The target is a RelE/ParE family toxin from a type II toxin-antitoxin system of Mucilaginibacter sp.: MAGRVILSAKAYADIDRIVEFNNNRNKSDIYSKKFIKSLYQQLKILENHKTVGIKIVEENIYVFIWDQYYIFYNLTGHDNVEISSIYHQKENVSR

The starting minibinder, 82 residues long, is: MSLKKIKKMKRELYKELAKRFPDNKKFFKKQVKLIKEDDDDLDDDELAEINSKVEKQLKKMGVNPLDDPELMDFIIDLQASQ

The two are predicted to dock like this:
Amino acid sequence: MAGRVILSAKAYADIDRIVEFNNNRNKSDIYSKKFIKSLYQQLKILENHKTVGIKIVEENIYVFIWDQYYIFYNLTGHDNVEISSIYHQKENVSR
Amino acid sequence: MSLKKIKKMKRELYKELAKRFPDNKKFFKKQVKLIKEDDDDLDDDELAEINSKVEKQLKKMGVNPLDDPELMDFIIDLQASQ
């Protein structure tokens, strides 16, 4: 059976953080709608290609990079993909 | 972002699933009742369990929201709103 993509509570909170930031900055939800639509397109890619991300071996987690975002996910039982967190690249940039 | 806001979003989604899939209305309405936005005792793990049951039910029904344009439009609008 084909597995599904599951968003964790943290992932939902991350999406809301990004949405709230952009809505407040832009005084509009237009960009947030585009962001969410594009995000779910990436989730469909992950559903179909579960190992396309870069595996961080010691943490047993994958990182998928799309546009300016990191999507952290792990593979759970029976081909499911759990999205653990989502960050903008500026949030993860190291010096 | 608060757990209360996530609960509200999930309740609205599951209410919509009850409307769109009337053969499974009782199941989805039960999940809505379990997700009270003002229920301080419902933690992240308990919400995740309810969400997992919904995902399993959708899989049994052959419904994948990622493949349903009208449901995706609803989800996008729901998540983009403040």

The site spans a helical face of the target, including Y12, D16, K33, I36, Y40, K44 and E47, and the strand from R4 to L7. The binder meets it with its first, third and fourth helices and the loop before the fourth. All structures and binding changes here are computed predictions, and none has been confirmed by measurement. Every edit is made in the binder, and each variant is built on and compared with the running best, initially the starting design.

What happens with L to M at position 58 and L to V at position 66?

The pair is predicted to be strongly deleterious. Binder L58 only grazes target R4, but L66, in the loop, rests against target Y40, L43 and K44. The variant cannot be placed reliably on the target, so its contacts are unknown. A shorter valine may fail to fill that patch, though either edit could be responsible.

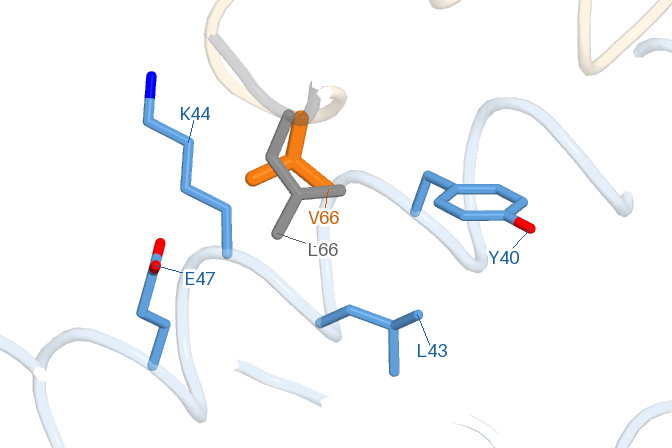
L to V at position 66 near target Y40, L43, K44 and E47, with the old side chain gray, the new one orange and target residues blue. Here and below, any dashes link polar atoms that lie close in one sampled model; the discussion ignores those that don't recur across predictions.

How does the binder fare with L to D at position 66 and Q to F at position 79?

This variant is predicted to be deleterious, and its placement is uncertain. Aspartate would bring a charge to the largely nonpolar patch under binder L66. In the fourth helix, phenylalanine cannot make the hydrogen bond that Q79 forms with target Y40. Either change could be costly.

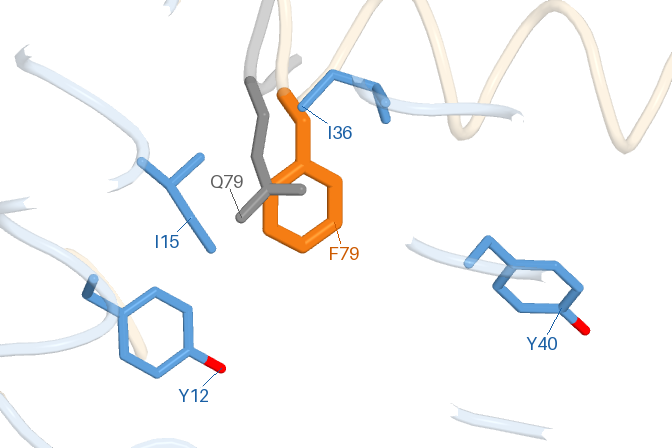
Q to F at position 79, with target Y12, I15, I36 and Y40.

What about I to V at position 76 with Q to K at position 79?

The prediction is deleterious, with no dependable model of the complex. Binder I76 lies across target K33, I36 and K37, and valine offers less surface to cover them. Lysine at 79 would add positive charge beside target Y40, on a helix already rich in lysines.

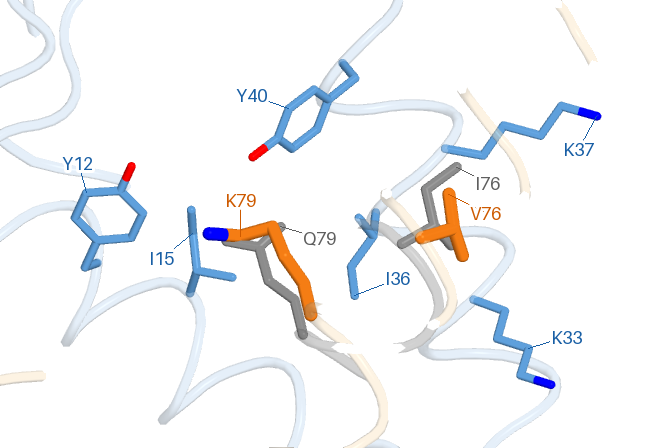
Q to K at position 79 and I to V at position 76, with target Y12, I15, K33, I36, K37 and Y40.

What follows from K to E at position 59, I to V at position 75 and D to E at position 77?

Together they are predicted to be deleterious. Binder K59 hydrogen-bonds to the backbone of target A2 and leans on R4, binder I75 touches target Y40, and binder D77 forms a salt bridge with target K33. The edits reverse one charge and alter the reach of two side chains, but without a trustworthy bound structure the cause stays open.

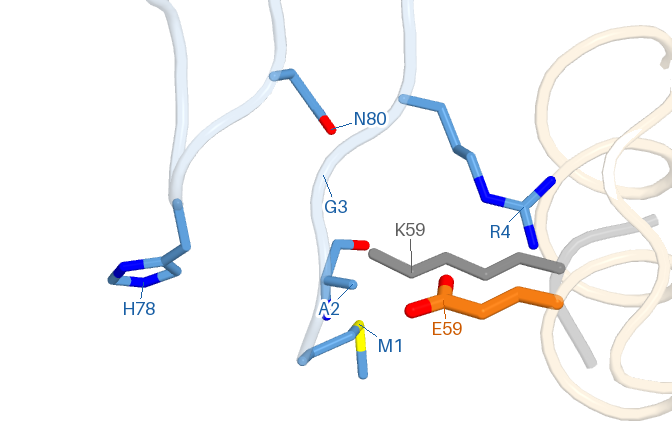
K to E at position 59, with target M1, A2, G3, R4, H78 and N80.

What does D to L at position 67 do?

This single edit is predicted to be strongly deleterious. Binder D67, in the loop, forms a salt bridge with target K44 while sitting near the like charge of target E47. Leucine removes both the attraction and the repulsion, and the binder no longer finds a clear position. The bridge, or aspartate's role in shaping the loop, probably outweighs the repulsion.

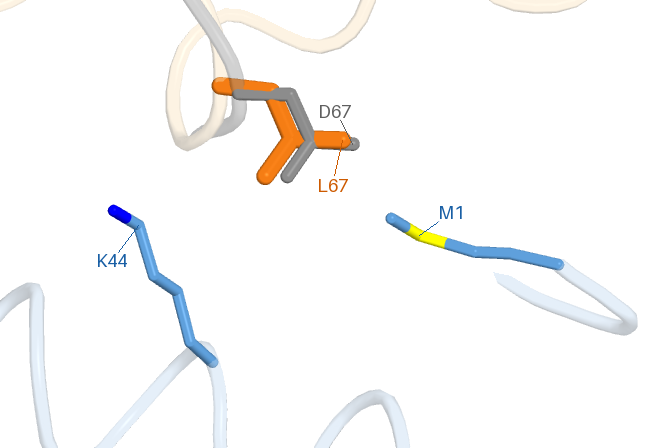
D to L at position 67, with target M1 and K44.

How do M to F at position 9 and I to A at position 76 turn out?

The combination is predicted to be deleterious. Binder M9, in the first helix, lies against target Y12, where a rigid ring may fit less easily. Alanine at 76 removes most of the side chain covering target K33, I36 and K37. The modelled complex is too uncertain to check either idea.

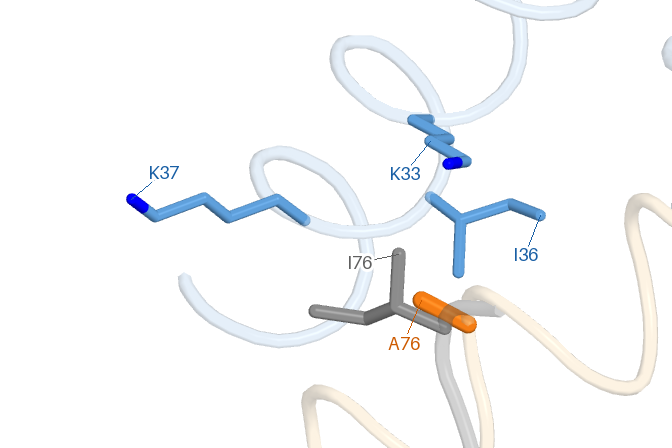
I to A at position 76, overlaid on the earlier design's pose, with target K33, I36 and K37.

What comes of K to I at position 10, D to E at position 44 and Q to M at position 79?

These edits are predicted to be beneficial, and the variant becomes the running best. Binder I10 keeps lysine's contact with target Y12 without its hydrogen bond. Binder E44, in the third helix, settles against target A9, which aspartate hardly reached. M79 gives up the hydrogen bond to target Y40 but nestles among Y12, I15, I36 and Y40, and binder L66 gains contact with target E47. Flexible, nonpolar methionine plausibly suits that hydrophobic cluster, although the gain belongs to the edits as a group.

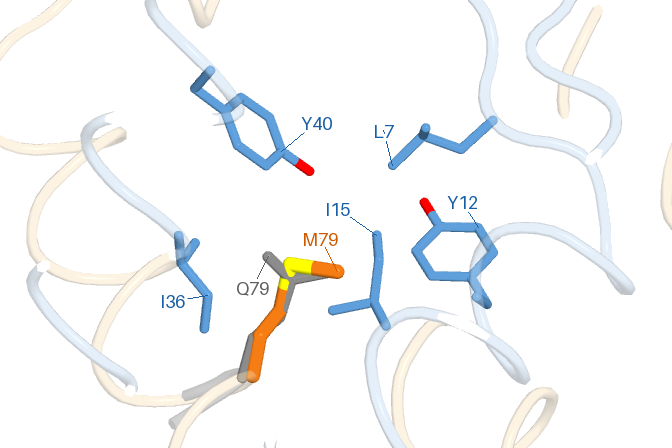
Q to M at position 79, with target L7, Y12, I15, I36 and Y40.

What is the effect of P to D at position 65 and M to V at position 79?

A strongly deleterious effect is predicted, and the binder's placement becomes unreliable. Valine is probably too short to span the target cluster reached by M79, and it is less favorable in a helix. Binder P65 has no lasting target contact, but its ring may hold the loop in shape for L66 and D67.

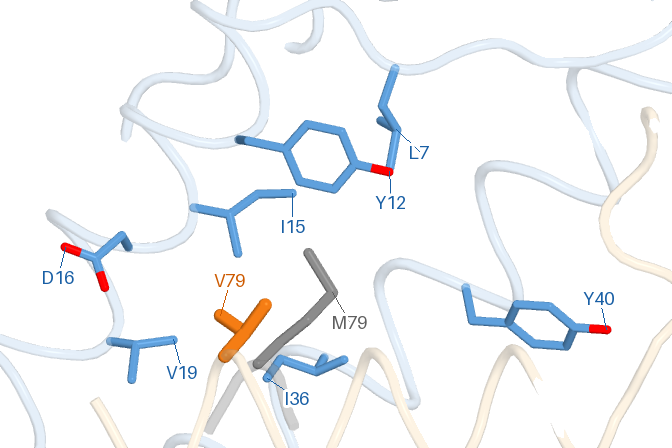
M to V at position 79, with target L7, Y12, I15, D16, V19, I36 and Y40.

What if the binder takes L to Y at position 3, D to Y at position 67 and D to Y at position 77?

The set is predicted to be strongly deleterious, and no credible bound arrangement emerges. Binder L3 makes no steady contact, whereas the two aspartates pair with target K44 and K33. Neutral, bulky tyrosines cannot form those salt bridges. This agrees with the leucine result at 67, though it does not isolate position 77.

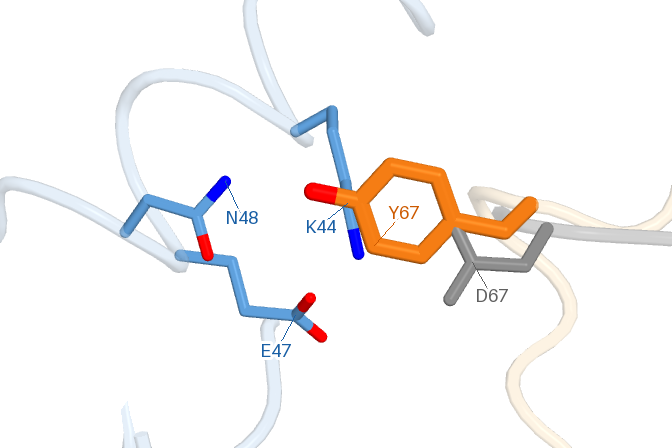
D to Y at position 67, overlaid on the earlier design's pose, with target K44, E47 and N48.

How does N to E at position 51 fare?

It is predicted to be beneficial and is carried into the running best. In the binder's third helix, N51 brushes target I6 and L7, and glutamate extends that light touch to Y12. Nearby, binder E55 gains a salt bridge with target R4, while binder L66 loses contact with target L43. The benefit may be partly indirect, or may reflect a longer side chain that favors a helix more than asparagine does.

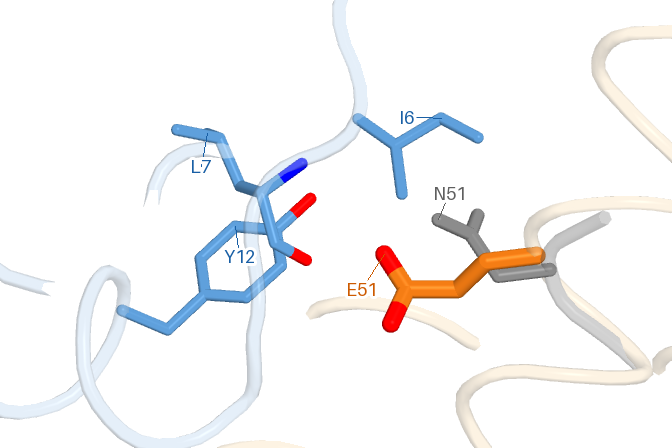
N to E at position 51, with target I6, L7 and Y12.

What results from L to Y at position 17, S to D at position 52 and I to A at position 76?

The result is predicted to be deleterious. Position 17 stays clear of the target. Binder D52 sits closer against target I6 than serine did and hydrogen-bonds to target N80, and binder D73 gains a salt bridge with target K37. However, A76 keeps only target I36 and K37, losing K33, and binder I6 parts from target A13. The lost packing may outweigh the new polar contacts.

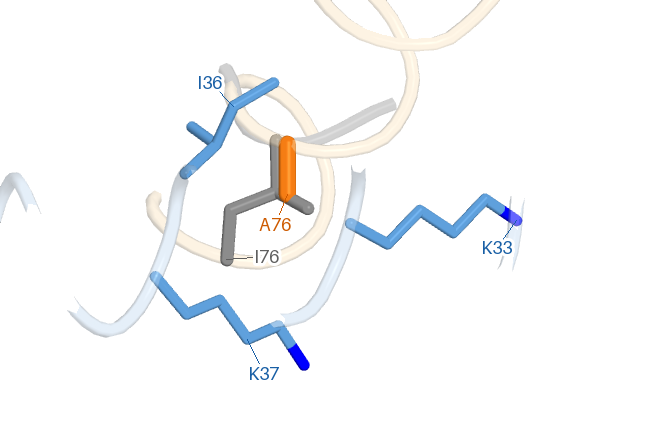
I to A at position 76, with target K33, I36 and K37.

And S to D at position 52 with E to A at position 55?

This pairing is predicted to be strongly deleterious. Binder D52 again meets target I6 and hydrogen-bonds to N80. A55 still touches target R4 but cannot form glutamate's salt bridge. Losing that charge is a plausible cause, yet D52 has now appeared in two deleterious variants and may carry its own cost.

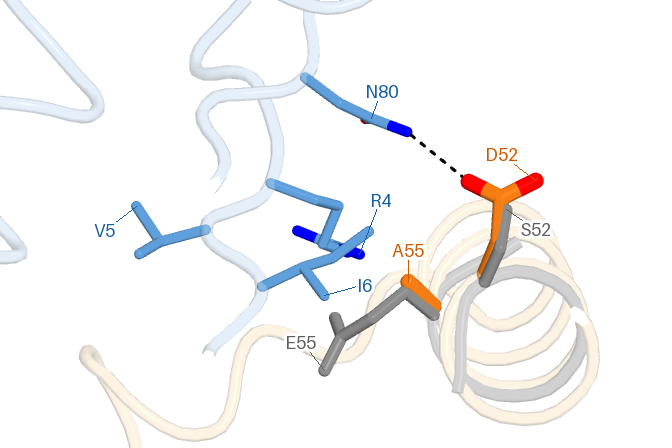
E to A at position 55 and S to D at position 52, with target R4, V5, I6 and N80.

Where do E to I at position 51 and M to I at position 72 lead?

They are predicted to be beneficial, and both join the running best. Binder I51 rests against target A9 and Y12, a nonpolar surface that should suit it better than glutamate. I72 only skims target Y40, where methionine made fuller contact. Binder L66 adds target V5 and regains L43, while binder I6 leaves target A9 and binder E55 loses its bridge to target R4. Better packing at 51 and 66 may explain the gain, but neither edit is tested alone.

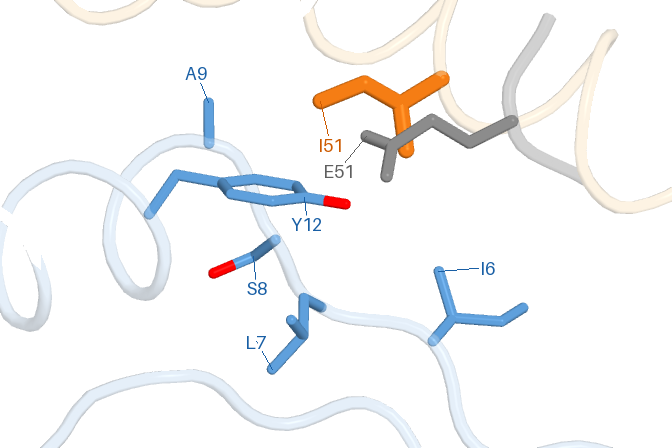
E to I at position 51, with target I6, L7, S8, A9 and Y12.

What about M to T at position 9, I to M at position 51 and N to G at position 64?

The three are predicted to be deleterious. Binder M51 keeps target A9 and Y12, but T9 falls away from Y12. In the loop, G64 loses asparagine's hydrogen bond to target E47 and most of its contact with R4. Binder M79 also slips from target I36 and Y40, so the whole fit seems looser, despite a new contact between binder M1 and target R17.

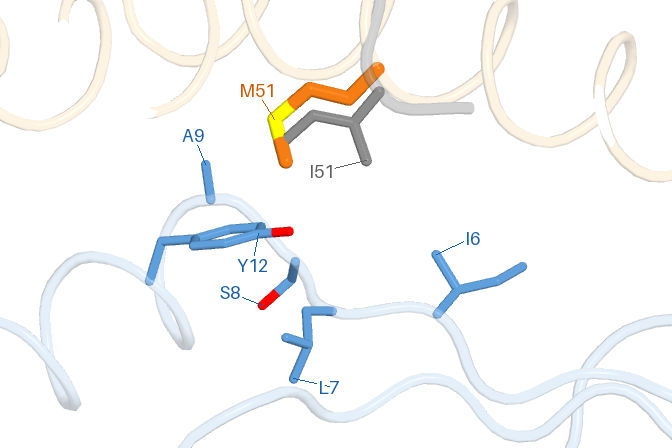
I to M at position 51, with target I6, L7, S8, A9 and Y12.

What happens with E to I at position 55?

On its own, this edit is predicted to be strongly deleterious. Both side chains lie against target I6. Elsewhere, binder K59 gains a hydrogen bond to target N80 and binder L66 loses target E47, shifts that do little to explain so large a drop. Since alanine here also belongs to a strongly deleterious variant, a negative charge near target R4 may matter even without a steady salt bridge.

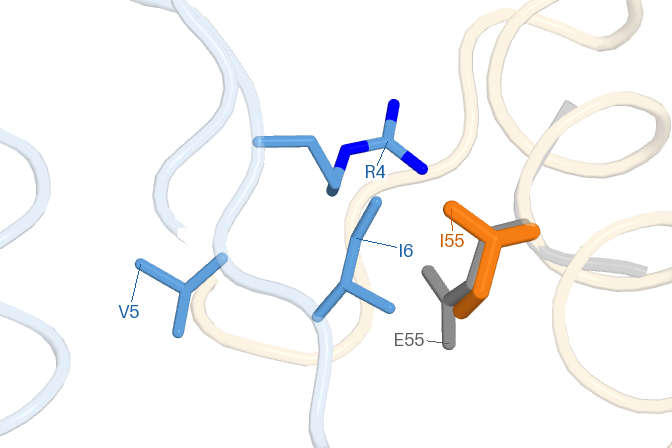
E to I at position 55, with target R4, V5 and I6.

What does V to A at position 63 change?

The edit is predicted to be neutral, and the running best keeps its valine. This binder loop residue hydrogen-bonds to target R4 through its backbone, and alanine does the same, which probably explains why the smaller side chain is tolerated.

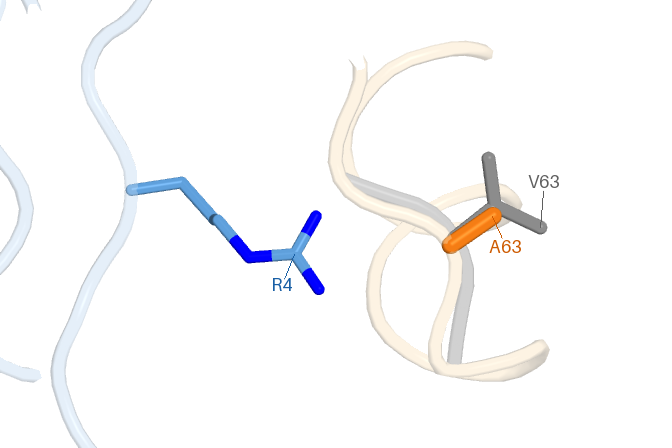
V to A at position 63, with target R4.

How does the binder respond to E to K at position 44 and L to R at position 66?

The response is predicted to be strongly deleterious. Binder K44 loses glutamate's contact with target A9. R66 gains a salt bridge with target E47 and a hydrogen bond to the backbone of V5, and still touches Y40 and L43, but no longer lies against target K44. Binder D67 escapes the like charge of target E47, while binder M79 loses target I15. The new polar bonds may not repay placing a charge in leucine's nonpolar seat, though the reversal at 44 could also contribute.

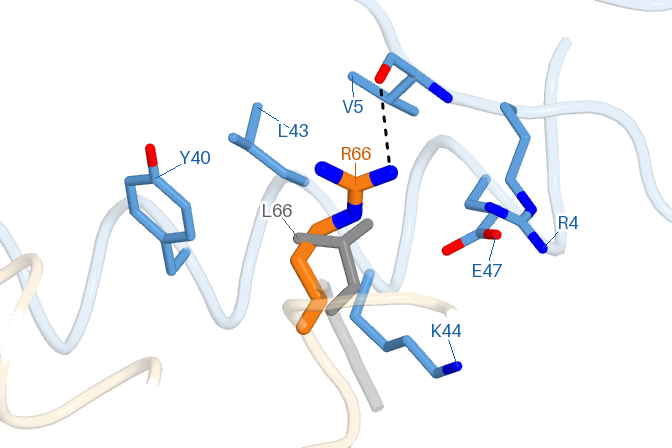
L to R at position 66, with target R4, V5, Y40, L43, K44 and E47.

What comes of I to M at position 6, N to Q at position 64 and I to V at position 75?

These conservative edits are predicted to be strongly deleterious. Binder M6 touches target A9 as well as A13, and V75 still meets target Y40. Q64 hydrogen-bonds to target R4 but gives up asparagine's snug contact with it and the bond to E47. Glycine lost that bond too, so asparagine's length may matter, although the contacts alone hardly account for the size of the effect.

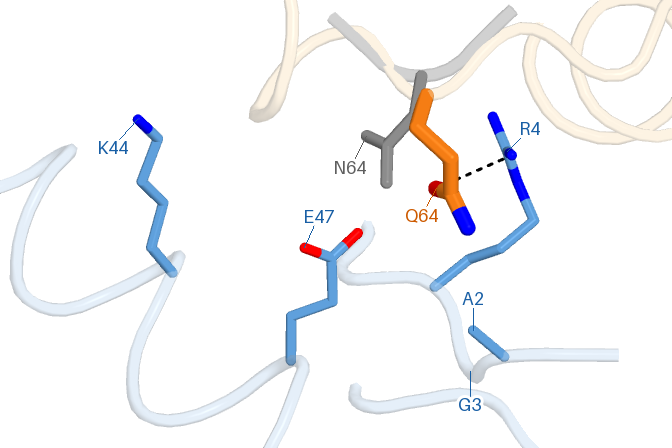
N to Q at position 64, with target A2, G3, R4, K44 and E47.

The best design overall carries I10, E44, I51, I72 and M79. It is predicted to bind far better than the start, with a confidently modelled interface: MSLKKIKKMIRELYKELAKRFPDNKKFFKKQVKLIKEDDDDLDEDELAEIISKVEKQLKKMGVNPLDDPELIDFIIDLMASQ

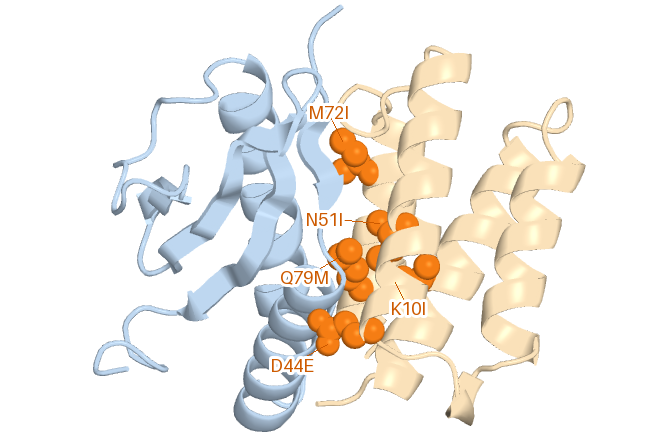
The final complex, with the target pale blue, the binder pale orange and side chains that differ from the start as orange spheres.

What does this target want from a binder?

The predictions favor nonpolar side chains with enough reach to cover its hydrophobic face. On the binder, that means M79 among target Y12, I15, I36 and Y40, L66 between target V5, Y40 and L43, I75 on target Y40, and I76 across target K33, I36 and K37. Binder M9, I10 and I51 gather around target Y12. Most of these preferences are inferred from combined edits.

Around that core, the predictions favor acids at binder position 67, facing target K44, and at 55, near target R4, each supported by a single edit. More tentatively, they favor keeping binder D77 against target K33 and binder N64 between target R4 and E47. Position 63 works through its backbone and accepts valine or alanine.

They weigh against shortening the nonpolar anchors, putting a charge at 66 or 79, replacing the acids at 55 and 67 with hydrophobic residues, and trading close packing for an extra hydrogen bond or salt bridge.